Client: The target is mitogen-activated protein kinase 13: MSFIRKKGFYKQDVNKTAWELPKTYASPTHIGSGAYGAVCSAIDKRSGEKVAIKKLSRPFQSEIFAKRAYRELRLLKHMQHENVIGLLDVFTSASSPRNFQDFYLVMPFMQTDLQKIMGMEFSEDKIQYLVYQMLKGLKYIHSAGIVHRDLKPGNLAVNEDCELKILDFGLARHADPEMTGYVVTRWYRAPEVILNWMHYNQTVDIWSVGCIMAEMLTGKTLFKGKDYLDQLTQIFKVTGVPGADFVQKLKDKSAKSYIQSLPQTPKKDFTQLFPHASPQATDLLEKILELDVDKRLTAAQALAHPFFEPFRDPEEETEASQPFDDSLEHKKLTVDEWKQHIYKEIMNFSPIARKDSRRQSSMKLQ

The starting minibinder is: MDKESLLEVVRKILKDYGDDDEELMERAESASNNFFIYALVLDLFEEHIGDGDDDEDFEEFYEKYLK

Computed backbone of the complex, before any changes:
């Protein structure tokens, strides 16, 4: 018995790979490939808007791949915030779990990201607006119990109206591989990832925001370590070598010993590091580029900083309605069990009527 | 974890990823503080896992090699 394709689908080769799409998505054009699968752009005929479609090919080849595909689908379905990438649609051409092999994730098309535009000169009002949006997105993400861990300019999509979305929860990128410059996650990682390994919290993402903000202010990578040990050296040149109160909070004895062996150096004056930044910008940077996680601002606390006063709207600083439930991911399931769970999540997807975004930005990226 | 146990972790990672970086192994062996070896393990994670589109969690790496 041959497999039966759903009505309303068509088949087209995209970069020598067969794609099976609903007829509502036209003109698929290849934009990238990787370990995660392949991505094309397409036109949603209902809205006229461009979308990105990621094909997850044969995610059922192992339990590990199936689990990762499940997590990606669940994370995208959970994200419903204007500053976080979300799922517009999900589909498979399969008519039953028996013939279910591939599925497709539909997301907004993202034309550029902060890494691509980091060479431009950012006025302070653009920095205020962009960093405000990062923190709104992080407040939402963190309220769901999620840590991003890999925040960097390449994971921050921006449109021509300076509207920002956080990407890469295991999501496909719309990056041209030839133009993906060398972006090293290490440069944006909080020092406790190096010093405490598994004993860090959501404020690791706030440290990354501080690094990104500093880079927008100066045009230079703030902490450009050649390896992880050099990364810490670069950080401590700015923050100073931490004292006993910080060291006694560390879990790892060898990390304690290392810091205790370092010659004491003072924290640098941020007004000297960022001479063209306003006092409010430097004050914010000091509070988020803080070594002590107990003193570092949370997303919610940072949103209340006076630096954001021109843009702040607490009604837009929303939290997730429910925590992200990852309990199934801690179980050992067979490939067929993962397949059934993924199929169920596809079939129960309900496109959310997105609330009309009345907060149209008057700012242009240029 | 004592130095010799950490060196075996480094050897296991190098073997698992088909990496025969003798300079890195010599740096690990000559390290005066075990923290330097932990930093090299993070460098290996980034080289083999963290720079791809592989969603392998840092937590899974930690459980496999450091627990």
């Amino acid at each position: 018995m041959s497999f039966i394709r759903k009505k309303g689908f068509y088949k087209q080769d995209v970069n020598k790979t067969a794609w099976e799409l609903p007829k509502t998505y036209a003109s698929p054009t290849h934009i990238g490939s990787g370990a995660y699968g392949a991505v094309c752009s397409a036109i949603d005929k209902r809205s006229g808007e461009k979308v990105a479609i990621k094909k997850l090919s044969r995610p059922f080849q192992s339990e590990i791949f199936a689990k990762r595909a499940y997590r990606e689908l669940r994370l995208l379905k959970h994200m419903q915030h204007e500053n976080v990438i979300g799922l517009l649609d999900v589909f498979t051409s399969a008519s039953s779990p028996r013939n279910f092999q591939d599925f497709y994730l539909v997301m907004p098309f993202m034309q550029t990201d902060l890494q691509k535009i980091m060479g431009m000169e950012f006025s302070e009002d653009k920095i205020q607006y962009l960093v405000y949006q990062m923190l709104k997105g992080l407040k939402y993400i963190h309220s769901a119990g999620i840590v991003h861990r890999d925040l960097k300019p390449g994971n921050l999509a921006v449109n021509e109206d300076c509207e920002l979305k956080i990407l890469d929860f295991g999501l496909a990128r719309h990056a041209d591989p030839e133009m993906t410059g060398y972006v090293v996650t290490r440069w944006y990682r909080a020092p406790e990832v190096i010093l405490n390994w598994m004993h860090y919290n959501q404020t690791v993402d706030i440290w990354s925001v501080g690094c990104i903000m500093a880079e927008m202010l100066t045009g230079k990578t703030l902490f450009k370590g050649k390896d992880y040990l050099d990364q810490l050296t670069q950080i401590f040149k700015v923050t100073g070598v931490p004292g006993a109160d910080f060291v006694q909070k560390l879990k790892d004895k060898s990390a304690k010993s290392y810091i205790q062996s370092l010659p004491q150096t003072p924290k640098k004056d941020f007004t000297q590091l960022f001479p063209h930044a306003s006092p409010q910008a430097t004050d914010l940077l000091e509070k988020i580029l803080e070594l002590d996680v107990d003193k570092r601002l949370t997303a919610a606390q940072a949103l209340a900083h006076p630096f954001f006063e021109p843009f702040r709207d607490p009604e837009e600083e929303t939290e997730a309605s429910q925590p992200f439930d990852d309990s199934l991911e801690h179980k050992k399931l067979t490939v067929d069990e993962w397949k059934q769970h993924i199929y169920k999540e596809i079939m129960n997807f309900s496109p959310i009527a997105r609330k009309d975004s009345r907060r149209q930005s008057s700012m242009k990226l240029q | 974890m004592d130095k010799e146990s950490l060196l075996e972790v480094v050897r296991k990672i190098l073997k698992d990823y088909g990496d025969d970086d003798e300079e890195l192994m010599e740096r690990a062996e000559s390290a005066s503080n075990n923290f330097f070896i932990y930093a090299l393990v993070l460098d290996l994670f980034e080289e083999h896992i963290g720079d791809g589109d592989d969603d392998e969690d840092f937590e899974e790496f930690y459980e496999k090699y450091l627990k």

Consultant: Each variant's structure and change in binding are computed predictions, not measurements.

Client: What does the first step, p.Phe35His + p.Asp54Glu, do to the binder?

Consultant: It is predicted to weaken binding greatly. Phe35, in the binder's third helix, nestles among the target's Ile194, Leu195, Leu229, Leu232, Ser254, Ala255 and Tyr258. The smaller, more polar histidine loses Leu229 and Leu232, and its backbone hydrogen bond to Ser254 probably cannot replace that hydrophobic burial. Binder loop residue 54 also loses a faint contact with target Arg68.

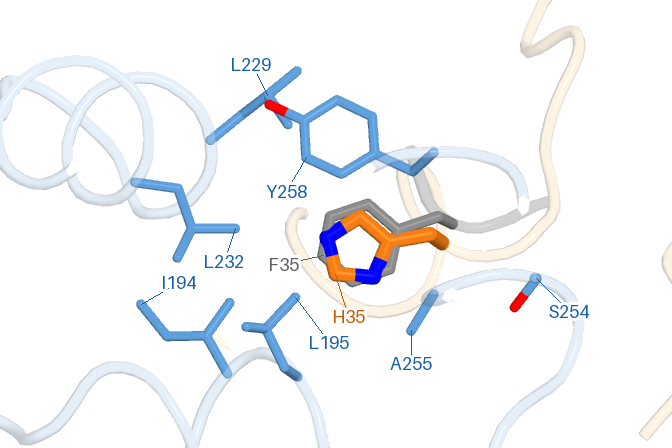
Binder p.Phe35His, old side chain gray and new orange, with target residues including Leu229, Leu232 and Tyr258 in blue. In every panel, a dashed line is a polar contact in that particular model; the description keeps to bonds found in a majority of the models.

Client: What about p.Asn33Ser + p.Phe35Ser?

Consultant: Predicted binding is much weaker, and the binder cannot be placed reliably. Its loop residue Asn33 only grazes the target to begin with, so the likelier cause is that a small, polar serine cannot fill the pocket around Phe35.

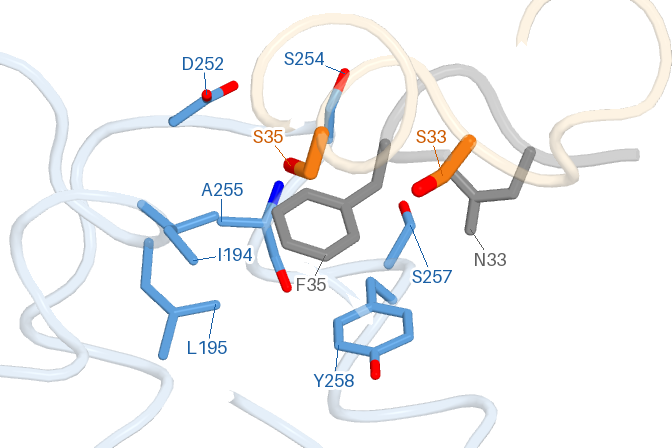
Binder p.Asn33Ser + p.Phe35Ser near target Ile194, Leu195, Ser254 and Tyr258.

Client: And p.Asn34Ser + p.Phe35Asp?

Consultant: This is also predicted to weaken binding sharply, leaving the binder's position uncertain. Its Asn34 has just a glancing contact with target Ser254 to lose, whereas burying a charged aspartate among the target's leucines would probably be costly.

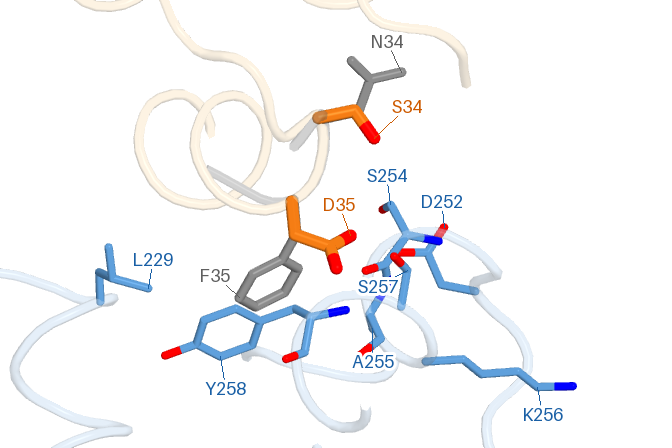
Binder p.Asn34Ser + p.Phe35Asp, overlaid on the earlier pose, near target Leu229, Ser254 and Tyr258.

Client: How does p.Phe35Tyr + p.Tyr38Thr fare?

Consultant: A large loss of binding is predicted. Binder Tyr35 keeps the pocket contacts and hydrogen-bonds to the backbone of target Ile194, while Thr38 still meets target Trp197. However, the binder shifts, and its Glu46 stops packing against target Arg186. The added hydroxyl, the lost ring at 38, or both could be responsible.

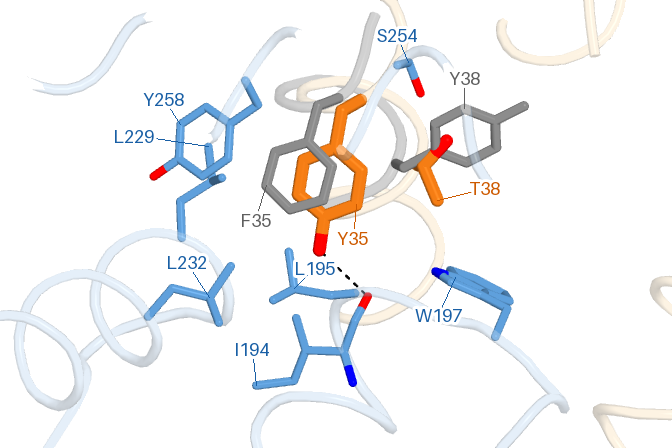
Binder p.Phe35Tyr + p.Tyr38Thr with target Ile194, Trp197 and Tyr258.

Client: What happens with p.Asn33Ser + p.Tyr62Asn?

Consultant: The pair is predicted to weaken binding. Tyr62, in the binder's fourth helix, lies against target Trp197 and Met198, but asparagine reaches only Met198. The binder moves, gaining contacts elsewhere while its Val41 also leaves Trp197. Reduced cover of that tryptophan may explain the result.

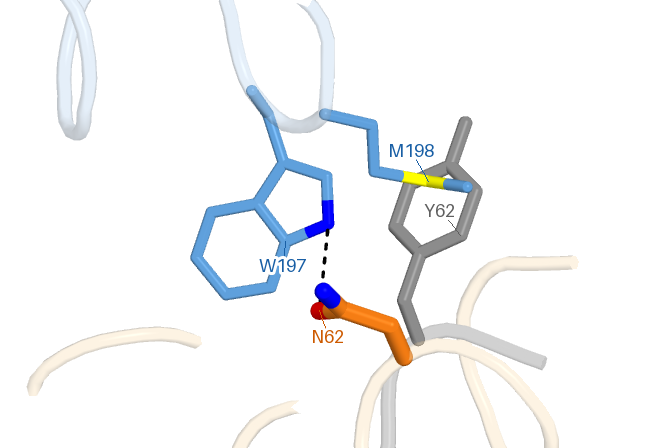
Binder p.Tyr62Asn beside target Trp197 and Met198.

Client: And p.Asn34Leu + p.Tyr62Val?

Consultant: Binding is again expected to weaken. Binder Leu34 only brushes target Ser254, and Val62 retains both of tyrosine's partners, so the local contacts explain little. Elsewhere, binder Asp43 and Phe58 lose packing against target Tyr228 and Met198, respectively.

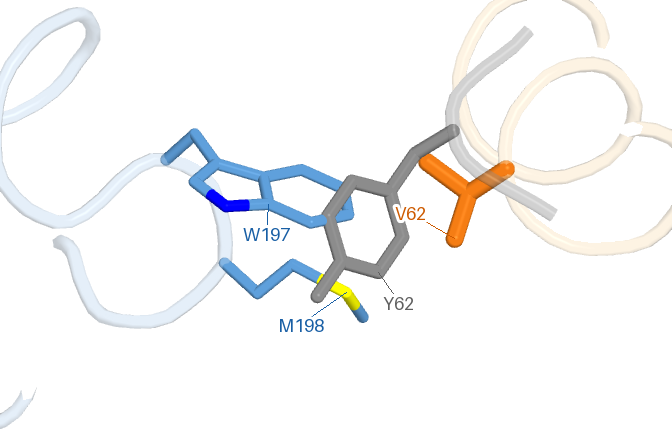
Binder p.Tyr62Val beside target Trp197 and Met198.

Client: What comes of p.Tyr38Phe + p.Asp43Gly + p.Glu46Lys + p.Glu59Asn?

Consultant: Modelled binding weakens drastically, with no dependable arrangement of the complex. In the current lead, still the starting design, Glu46 and Glu59 form salt bridges with target Arg186 and Arg149, and Asp43 hydrogen-bonds to the backbone of target Tyr228. Removing these acids and putting lysine near Arg186 plausibly spoils the charge pairing.

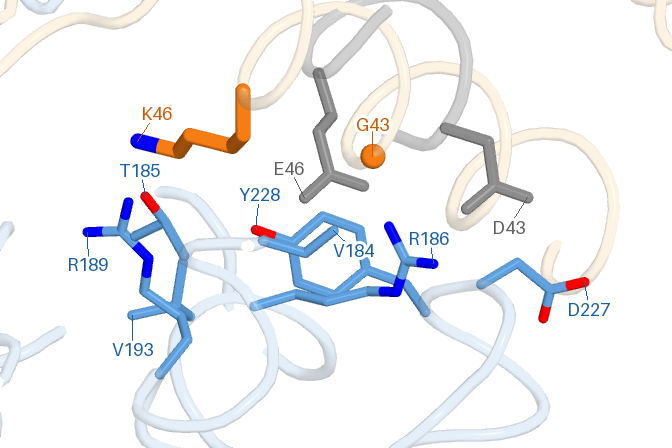
Binder p.Asp43Gly + p.Glu46Lys near target Arg186, Asp227 and Tyr228.

Client: How about p.Asn34Pro + p.Tyr62Met?

Consultant: This step is predicted to strengthen binding and becomes the current lead. Binder Pro34 rests against target Ser254, which asparagine only skims, and sits at the start of the third helix, where proline's rigidity is often welcome. Binder Met62 keeps target Trp197 but loses Met198. The binder also shifts and sheds other contacts with those two residues, so neither mutation can take sole credit.

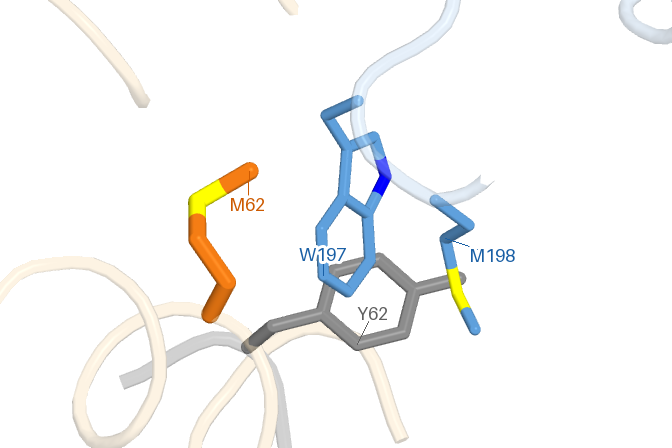
Binder p.Tyr62Met beside target Trp197 and Met198.

Client: What does p.Pro34Tyr + p.Glu56Tyr do?

Consultant: It is predicted to weaken binding severely, despite new hydrogen bonds from binder Tyr34 to target Asp252 and from binder Tyr56 to target Lys67. The binder repositions, and its Glu59 loses the salt bridge to target Arg149. That loss, or giving up proline, may outweigh the additions.

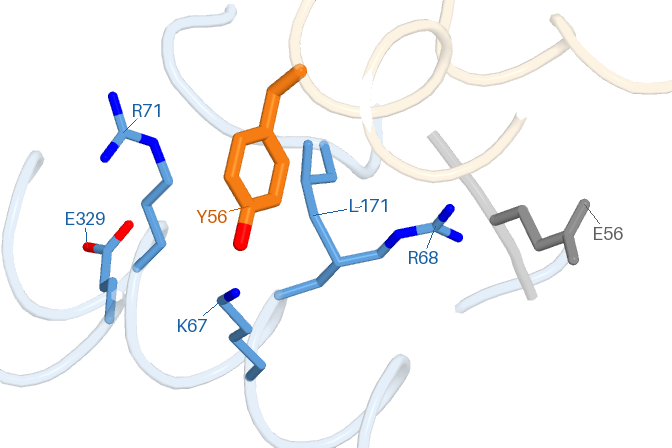
Binder p.Glu56Tyr near target Lys67 and Arg68, with the old binder overlaid on the new pose.

Client: And p.Asn33Thr + p.Phe36Asp + p.Tyr38Ile + p.Met62Phe?

Consultant: The prediction is far weaker binding, with no trustworthy placement. In the current lead, Phe36 covers target Leu229 and Tyr258, a surface ill suited to aspartate. Binder Asn33 and Tyr38 also hydrogen-bond to the target's backbone, so several losses could contribute.

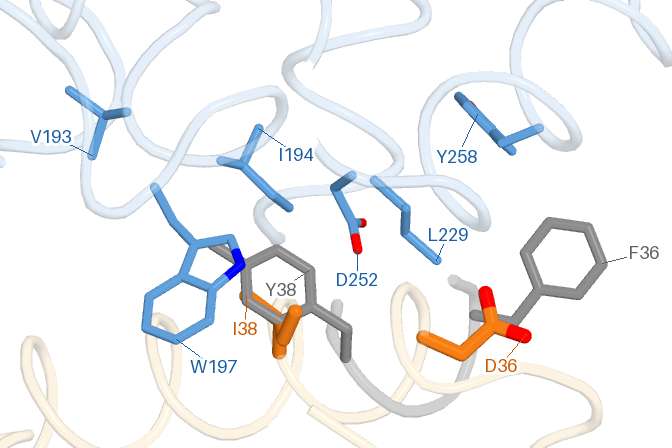
Binder p.Phe36Asp + p.Tyr38Ile near target Ile194, Trp197, Leu229 and Tyr258.

Client: What about p.Asp43Arg + p.Glu46Tyr?

Consultant: Predicted binding falls steeply, and the new contacts are too uncertain to read. The binder gives up both the acid that bonds to the backbone of target Tyr228 and the one that pairs with target Arg186. Although binder Asp43 sits near the like-charged target Asp227, reversing its charge does not pay off in this combination.

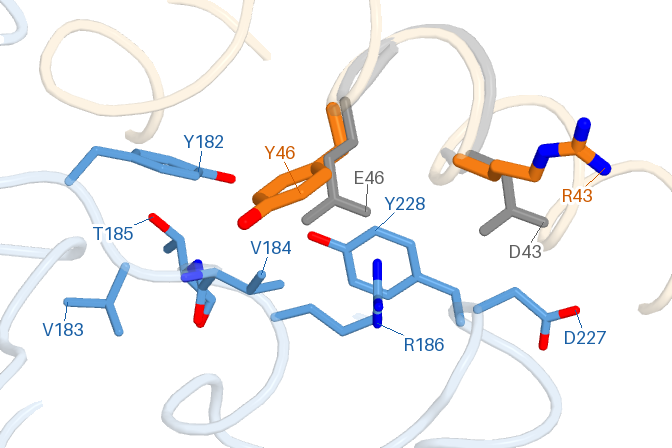
Binder p.Asp43Arg + p.Glu46Tyr, overlaid on the earlier pose, near target Arg186, Asp227 and Tyr228.

Client: How does p.Ala39Gly + p.Asp51Asn turn out?

Consultant: It is predicted to weaken binding. Binder Ala39 lightly touches target Tyr228 and Leu229; glycine loses Leu229 and may loosen the third helix. The binder's loop gains a contact from Asn51 to target Tyr182, but its Pro34 and Leu66 lose their packing.

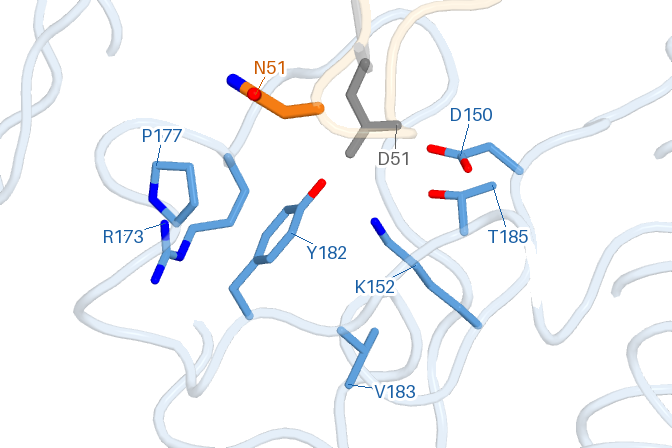
Binder p.Asp51Asn near target Lys152, Tyr182 and Thr185.

Client: And p.Phe36Leu + p.Glu47Lys?

Consultant: Binding is predicted to strengthen, and both mutations enter the current lead. Binder Leu36 keeps phenylalanine's hydrophobic contacts with target Leu229 and Tyr258, while binder Phe58 picks up target Trp197 and Phe35 loses Leu229. Binder position 47 makes no lasting contact before or after, so the contacts do not clearly explain the gain.

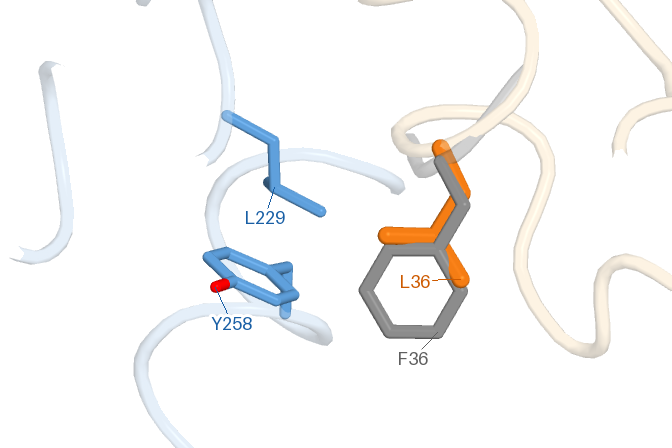
Binder p.Phe36Leu beside target Leu229 and Tyr258.

Client: What is the effect of p.Glu59Asp + p.Leu66Val?

Consultant: Predicted binding is essentially unchanged, so the current lead stays. By now binder Glu59 only grazes target Arg149 and Tyr200, and Leu66 hardly reaches target Trp197. The shorter side chains drop contacts that apparently contribute little.

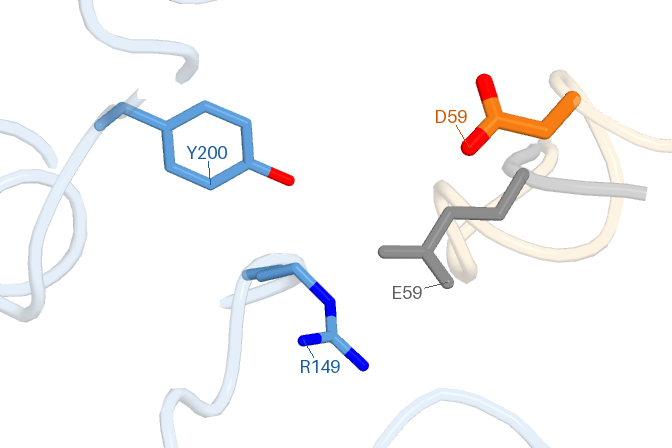
Binder p.Glu59Asp near target Arg149 and Tyr200.

Client: How about p.Ala39Leu + p.Asp51His + p.Leu66Ser + p.Lys67Gln?

Consultant: Together they are predicted to strengthen binding, and all are carried forward. Binder Leu39 settles against target Tyr228 and Leu229, plausibly filling space that alanine leaves open. Binder His51 trades aspartate's salt bridge to target Lys152 and hydrogen bond to Thr185 for packing against Tyr182 and Val184. The binder's Ser66 and Gln67 have no stable partners, and its Met62 leaves target Trp197. The new packing may drive the gain, though no mutation is isolated.

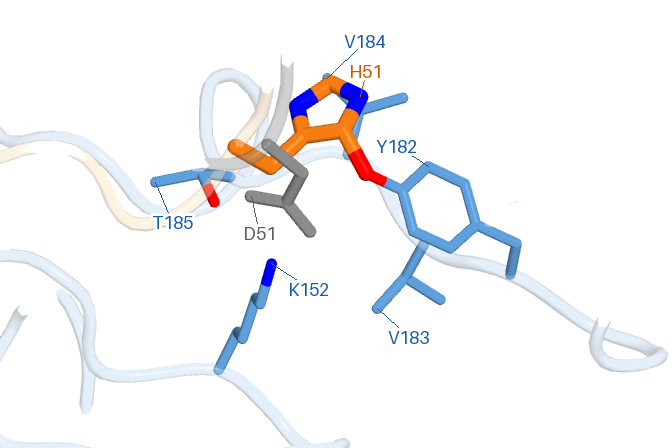
Binder p.Asp51His near target Lys152, Tyr182, Val184 and Thr185.

Client: And p.Phe35Met + p.Leu42Ala + p.Glu46Tyr + p.Asp55Ser?

Consultant: Much weaker binding is predicted. Binder Met35 stays in the pocket but misses target Leu232, while Ala42 still touches target Tyr228 and adds Trp197. Binder Tyr46 swaps the salt bridge to target Arg186 for contact with Val184, and Ser55 reduces the salt bridge to target Arg149 to a hydrogen bond. Poorer pocket filling and lost charge pairs probably add up.

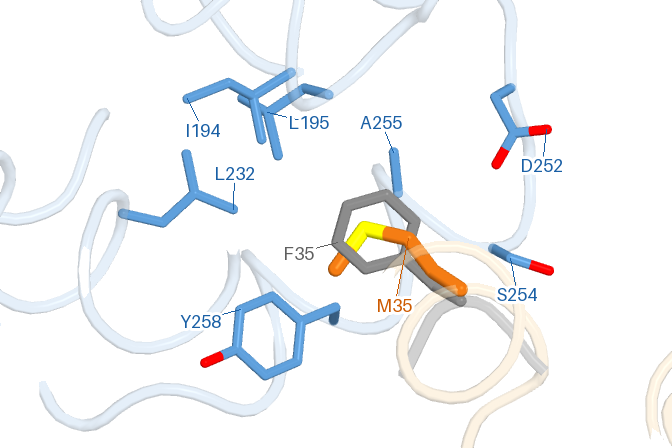
Binder p.Phe35Met among target Leu195, Leu232, Ala255 and Tyr258.

Client: Which design is best overall?

Consultant: The one carrying p.Asn34Pro + p.Phe36Leu + p.Ala39Leu + p.Glu47Lys + p.Asp51His + p.Tyr62Met + p.Leu66Ser + p.Lys67Gln, which is predicted to bind far more strongly than the start. Its sequence is: MDKESLLEVVRKILKDYGDDDEELMERAESASNPFLIYLLVLDLFEKHIGHGDDDEDFEEFMEKYSQ

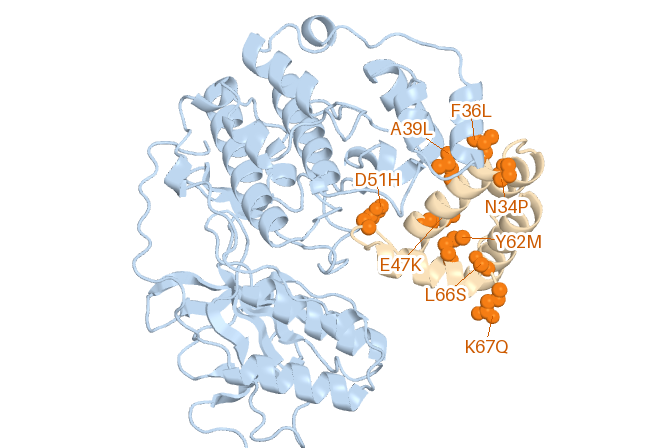
The whole final complex, target pale blue and binder pale orange, with side chains that differ from the start as orange spheres.

Client: What does this target want from a binder?

Consultant: The predictions favor a hydrophobic face on the binder's third helix: Phe35 in the pocket lined by target Leu195, Leu232 and Tyr258, leucines at 36, 39 and 42 along target Tyr228 and Leu229, and Tyr38 against target Trp197. Proline at the helix's start and histidine at loop position 51 both accompany predicted gains.

Around that face they favor acids, with binder Asp43 bonding to the backbone of target Tyr228, and Glu46, Asp55 and Asp57 pairing with target Arg186, Arg149 and Arg68, respectively. Because the mutations come in groups, individual roles remain inferences. Still, the predictions argue against replacing binder Phe35, even with tyrosine or methionine, against removing the acids at 43 and 46, and against putting charge or glycine in the hydrophobic face.